# A minibinder against a bacterial polymer-forming cytoskeletal protein

The starting design is a 63-residue minibinder that lies with one strand and one helix against its target, a polymer-forming cytoskeletal protein from bacteria.

Target sequence: MVKNNESKMIEEKDVDTVLAEDIDFSGTMKFKNSLMIKGKFDGKIDAEGHLILGPNSEVKATIRAGIVTNYGKIIGNVEAIKKLELLKGAELNGDIKTPDLIIESGCIFNGNCTMTSPQSQPSYHSNKNESDMQGFNKGK

Starting binder sequence: GIHVLFILPNGGLEMELDLNMNREALRRLVRMLKEKLERAEEGELEVFDEDEGPYVEKIKKRN

Every structure and outcome here is computed, so each verdict rests on a model's assessment of the interface, with no experiment behind it.

The binder's second strand runs antiparallel to a target strand. Binder G12, E14, E16 and D18 form backbone hydrogen bonds with target K32, K30, T28 and S26, respectively. Between them, binder L13 rests on target T17, binder M15 on target M29, and binder L17 and L19 on target F25. In the flanking loops, the backbone of binder G11 bonds to target N33, and binder M21 meets target I23. The binder's first helix adds R28, paired with target D22, and M32 and K36, both against target T17.

1. N22->K changes a binder loop residue that has no lasting contact with the target. Predicted binding is about the same, and the starting design stays. The lysine finds no steady partner either, which probably explains why the added charge matters so little.

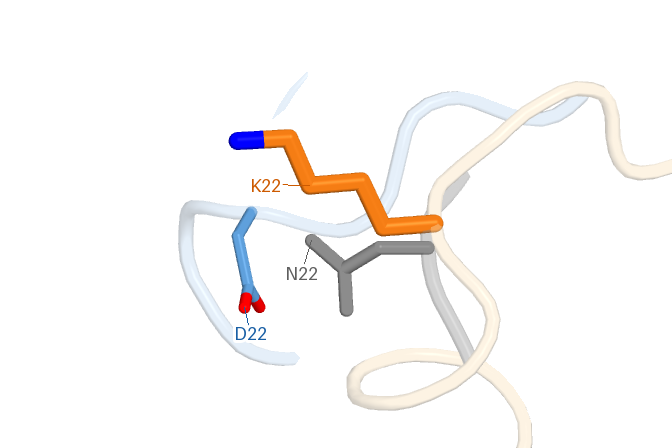
Binder N22->K near target D22, with the old side chain in gray, the new one in orange and target residues in blue. Throughout, dashed lines are the polar contacts of just the one model drawn; the text follows the consensus of the predictions, so the two can differ.

2. R28->S replaces the binder helix arginine that forms a salt bridge with target D22. The variant is predicted to bind worse and is set aside. The model cannot place it on the target with confidence, so its contacts are unknown. Serine is short and uncharged, making loss of the salt bridge a reasonable explanation.

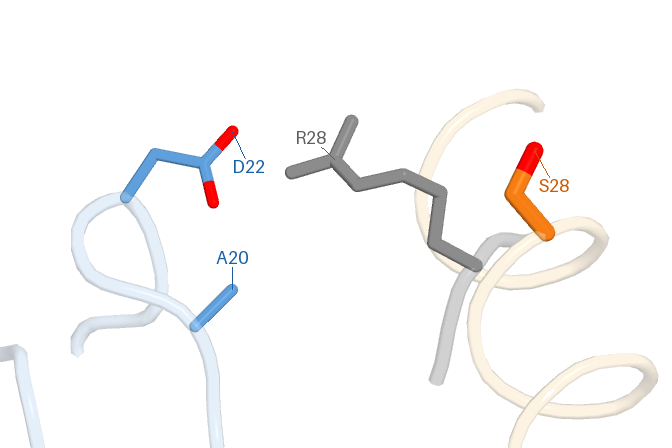
Binder R28->S, with the variant laid onto the earlier design's pose beside target A20 and D22.

3. K36->L alters a binder helix lysine that lies against target D16 and T17, hydrogen bonding to T17 and to the backbone of D16. The mutation is expected to reduce affinity, so lysine stays. Again, no reliable bound arrangement emerges. Leucine offers a hydrocarbon surface but no side-chain hydrogen bonds, which this polar patch of the target appears to favor.

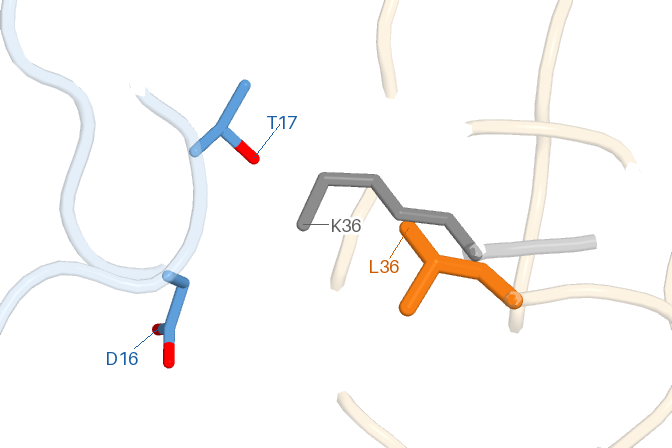
Binder K36->L with target D16 and T17.

4. L13->E puts a charge on the binder's pairing strand, where leucine rests on target T17. The model finds little difference overall, and the mutation is not kept. The binder does shift, however. Its E13 hydrogen bonds to target T17, contacts target N33 and presses close to the like charge of target D16. Binder E14 trades its backbone partner, target K30, for target K32 and forms a salt bridge there, while binder M15 and E16 lose their hold on target M29 and T28. Gains and losses may roughly cancel, so an unchanged outcome can hide a changed interface.

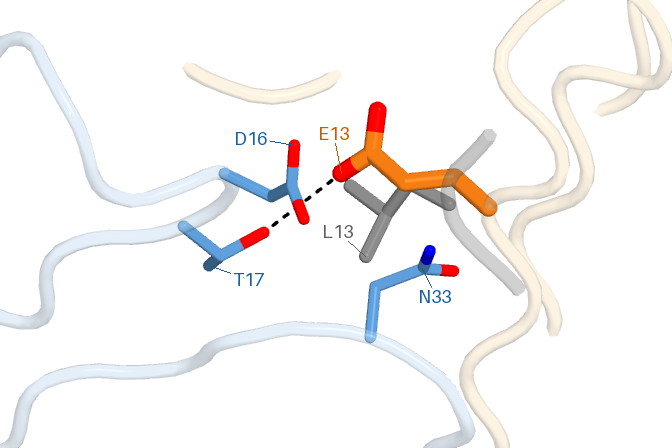
Binder L13->E with target D16, T17 and N33, the old binder laid onto the new pose.

5. D18->Q removes a charge from the binder residue whose backbone pairs with target S26. Expected affinity hardly moves, leaving the starting design as the best design so far. Glutamine keeps the pairing and adds further hydrogen bonding with target S26, and binder N22 now bonds to the backbone of target D22. Such bonds may bring little because exposed polar groups can bond to water just as readily.

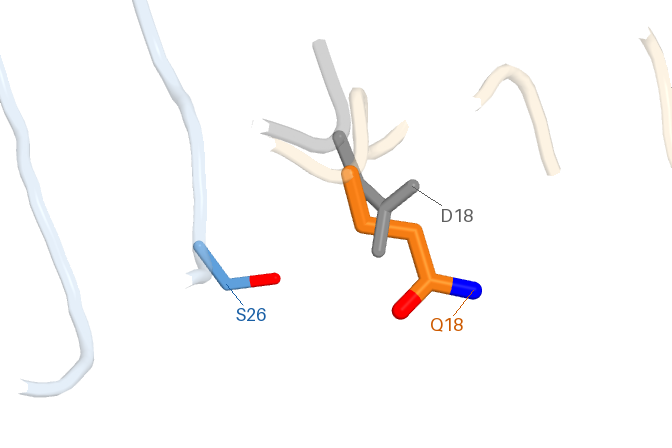
Binder D18->Q beside target S26.

6. E16->D shortens an acidic binder side chain at the position whose backbone pairs with target T28. The result is a predicted gain, and this variant becomes the best design so far. Aspartate keeps the same charge and the same backbone pairing, so the contacts do not explain the improvement.

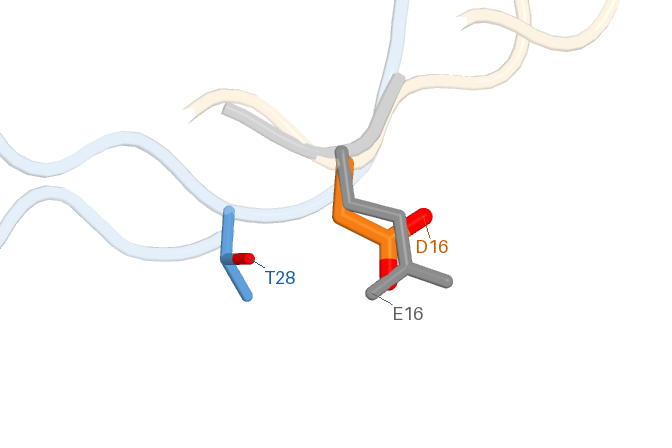
Binder E16->D opposite target T28.

7. L29->F enlarges a binder helix residue that only grazes target L19. This is predicted to stabilize the complex and is carried forward along with binder D16. The phenylalanine lies against target L19, I23 and F25, and binder A25 also comes to rest on target I23. The ring probably fills space over this hydrophobic patch that leucine leaves open, burying more nonpolar surface.

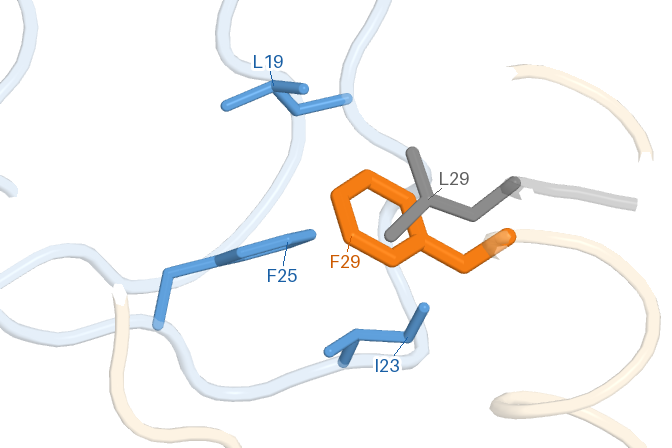
Binder L29->F with target L19, I23 and F25.

8. D18->L places a hydrophobic side chain where the binder backbone pairs with target S26. By the model, the variant is about as likely to bind as the best design so far, and aspartate stays. Leucine makes the same backbone bond. Together with the glutamine result, this suggests that the position contributes mainly through its main chain.

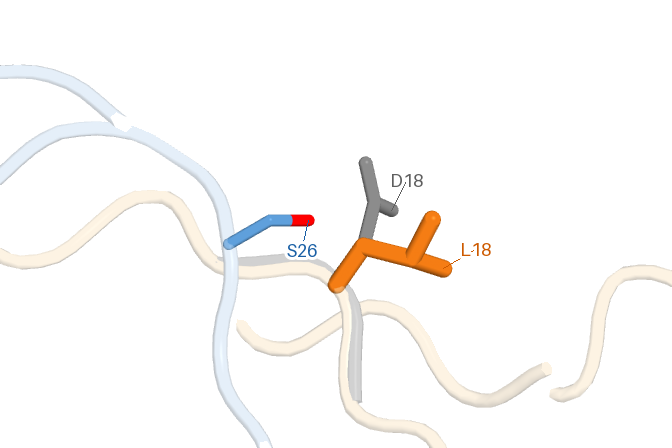
Binder D18->L beside target S26.

9. A25->L adds bulk to the binder helix where alanine touches target I23. No clear change in affinity is predicted, and the mutation is dropped. Leucine lies against target D22 instead, while binder L17 loses contact with target M29. The larger side chain seems to redistribute the packing without improving it.

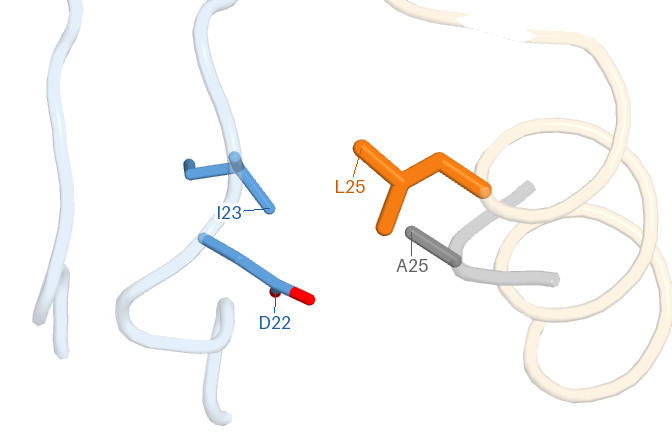
Binder A25->L with target D22 and I23.

10. D16->K reverses the charge of the binder residue paired through its backbone with target T28. The predicted loss is large, and aspartate is retained. The backbone bond survives, and there are new contacts from binder L13 to target L35 and from binder D18 to target S26. However, binder L17 leaves target G27 and M29, and binder L19 leaves target F25. Lysine may disturb this central packing, perhaps through repulsion from target K30 farther along the strand. That would fit both acidic residues faring better here, though it does not distinguish between them.

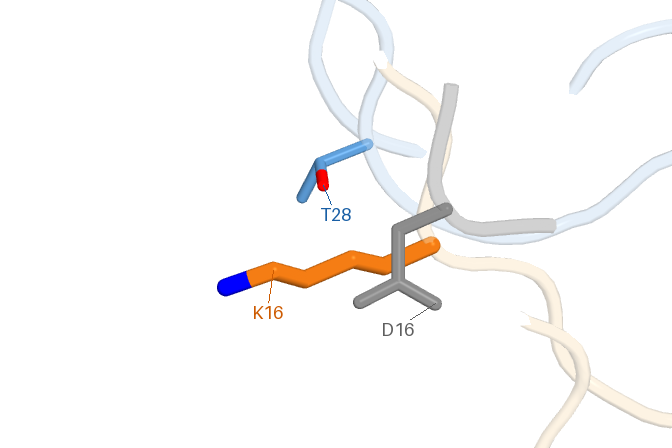
Binder D16->K opposite target T28.

11. L13->E is tried again, now in a binder carrying D16 and F29, where the leucine lightly brushes target T17, K30, F31 and L35. Here it is predicted to destabilize the complex and is not kept. Glutamate lies against target F31, but binder A25 loses target I23, and binder K36 loses its packing with target T17 and its bond to the backbone of target D16. A charge may be awkward in this partly nonpolar site. In trial 4 a shifted pose supplies new polar bonds that could offset the cost, whereas none appear here.

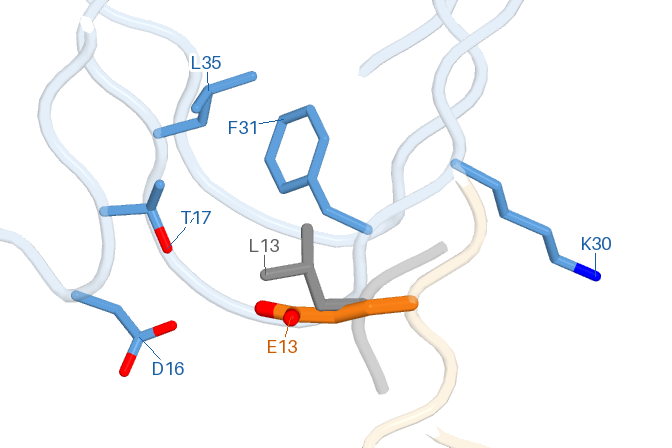
Binder L13->E with target D16, T17, K30, F31 and L35.

12. L19->A trims a binder strand residue that contacts target I23 and F25. The variant is predicted to bind better and becomes the best design so far. Alanine still touches target F25 but no longer reaches I23. The contacts alone do not account for the gain. One possibility is that a small residue eases crowding, since binder F29 occupies the same patch.

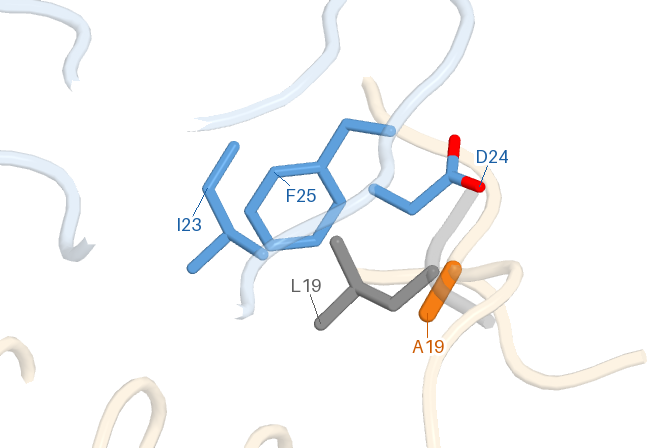
Binder L19->A with target I23, D24 and F25.

13. L17->V shortens the binder strand side chain that lies over target F25 and G27. Modelled binding is essentially unchanged, so leucine remains. Valine keeps both contacts and adds target S26, while binder M15 now reaches target F25. Valine is hydrophobic and well suited to strands, which may let it do much the same job.

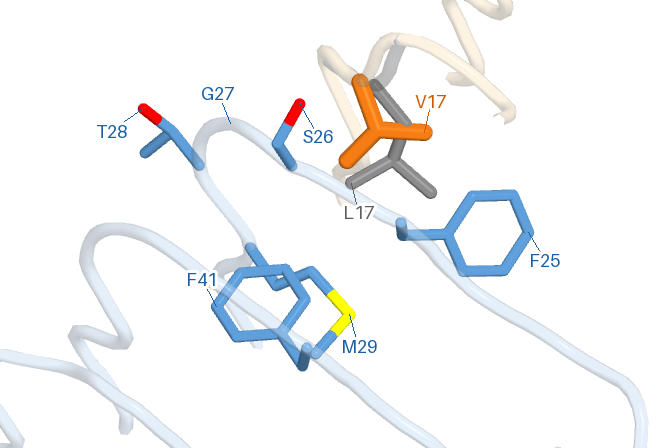
Binder L17->V with target F25, S26, G27, T28, M29 and F41.

14. F29->W puts a larger ring on the binder helix, where phenylalanine now sits against target L19 and F25. By the model, this variant is less likely to bind, and phenylalanine stays. Tryptophan touches the same residues, so the contacts give no direct explanation. With both leucine and tryptophan behind phenylalanine in their respective comparisons, the site probably prefers a particular size and shape.

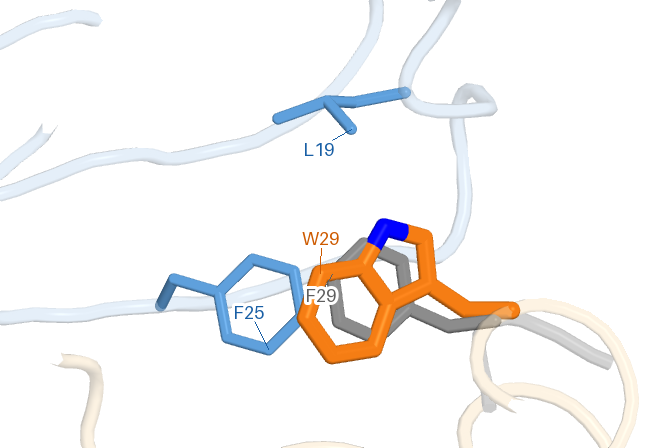
Binder F29->W with target L19 and F25.

15. G11->D adds an acidic side chain to a binder loop position that, in the best design so far, has no persistent target contact. The mutation is expected to enhance affinity and is carried forward. Aspartate only skims target K32 and N33. Binder E14 gains packing against target K30, while binder G12 loses its backbone bond to target K32. Attraction to the nearby target lysines or a less flexible loop could contribute, but such light contact establishes neither.

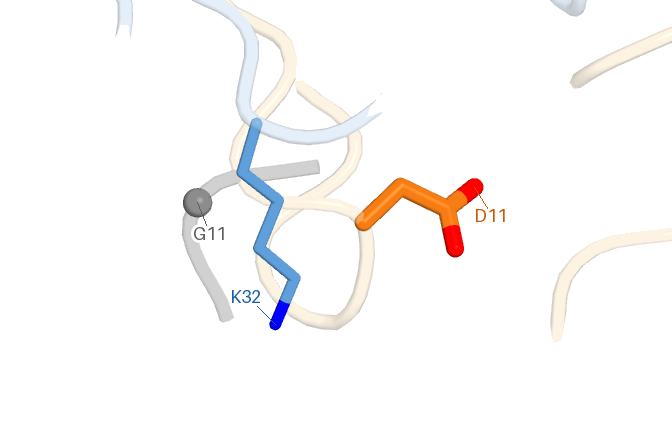
Binder G11->D near target K32, the old binder laid onto the new pose.

16. D18->L is repeated in a binder that now also has A19 and D11, with its D18 backbone still paired to target S26. Predicted affinity again stays about level, and the mutation is left out. Leucine preserves the pairing, supporting the view that the side chain matters little here.

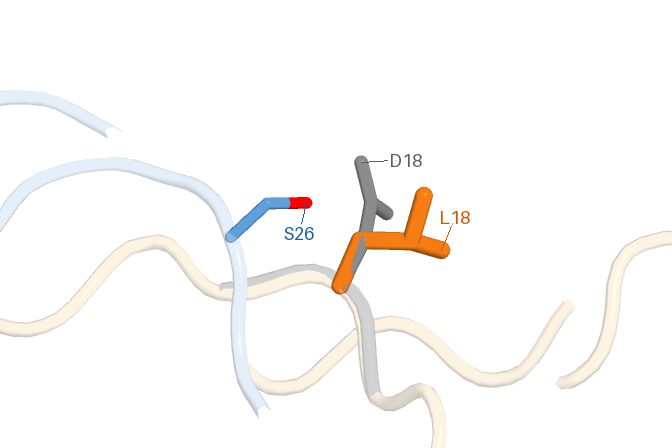
Binder D18->L opposite target S26.

17. P54->E changes a residue in the binder's fourth strand that makes no stable contact with the target. A predicted gain follows, and the mutation is kept. Glutamate also stays clear of the target, so no contact accounts for this. Proline lacks a backbone amide hydrogen and often fits poorly in strands, so replacing it may help the binder's own fold.

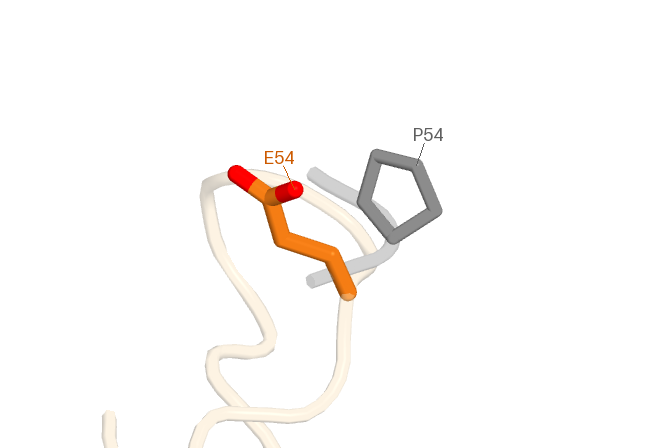
Binder P54->E, with no target residue close enough to be drawn.

The best design overall carries G11->D + E16->D + L19->A + L29->F + P54->E. It is predicted to bind far better than the starting design, and its interface is modelled with confidence.

Final binder sequence: GIHVLFILPNDGLEMDLDANMNREALRRFVRMLKEKLERAEEGELEVFDEDEGEYVEKIKKRN

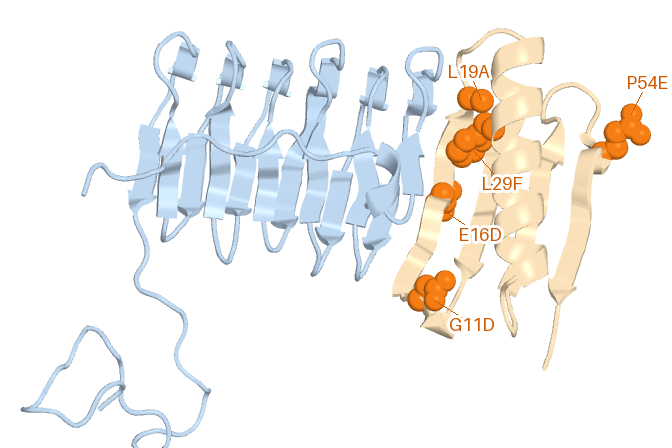
The whole final complex, with the target in pale blue, the binder in pale orange and side chains that differ from the start as orange spheres.

Against this target, the predictions favor a binder strand that pairs along the target's own. In the final design, binder G12, E14, D16, D18 and N20 make backbone bonds with target F31, K30, T28, S26 and D24, respectively. Side-chain needs differ along this row: binder position 18 accepts aspartate, glutamine or leucine, whereas position 16 prefers aspartate to glutamate. The intervening residues are nonpolar, with binder L13 on target F31, binder M15 and L17 on target M29, and binder L17 and A19 on target F25. Leucine or valine serves at binder position 17, and alanine is favored over leucine at 19, at least with binder F29 present.

From the binder helix, the predictions favor phenylalanine at 29 against target L19 and F25, flanked by arginine at 28 for target D22 and lysine at 36 for target D16 and T17. Outside this core, they prefer aspartate to glycine at binder position 11 and glutamate to proline at 54. The binder changes they argue against are replacing R28 or K36 with the neutral residues tried, enlarging position 29 to tryptophan, putting glutamate at 13, which is neutral at best, and above all placing lysine at 16.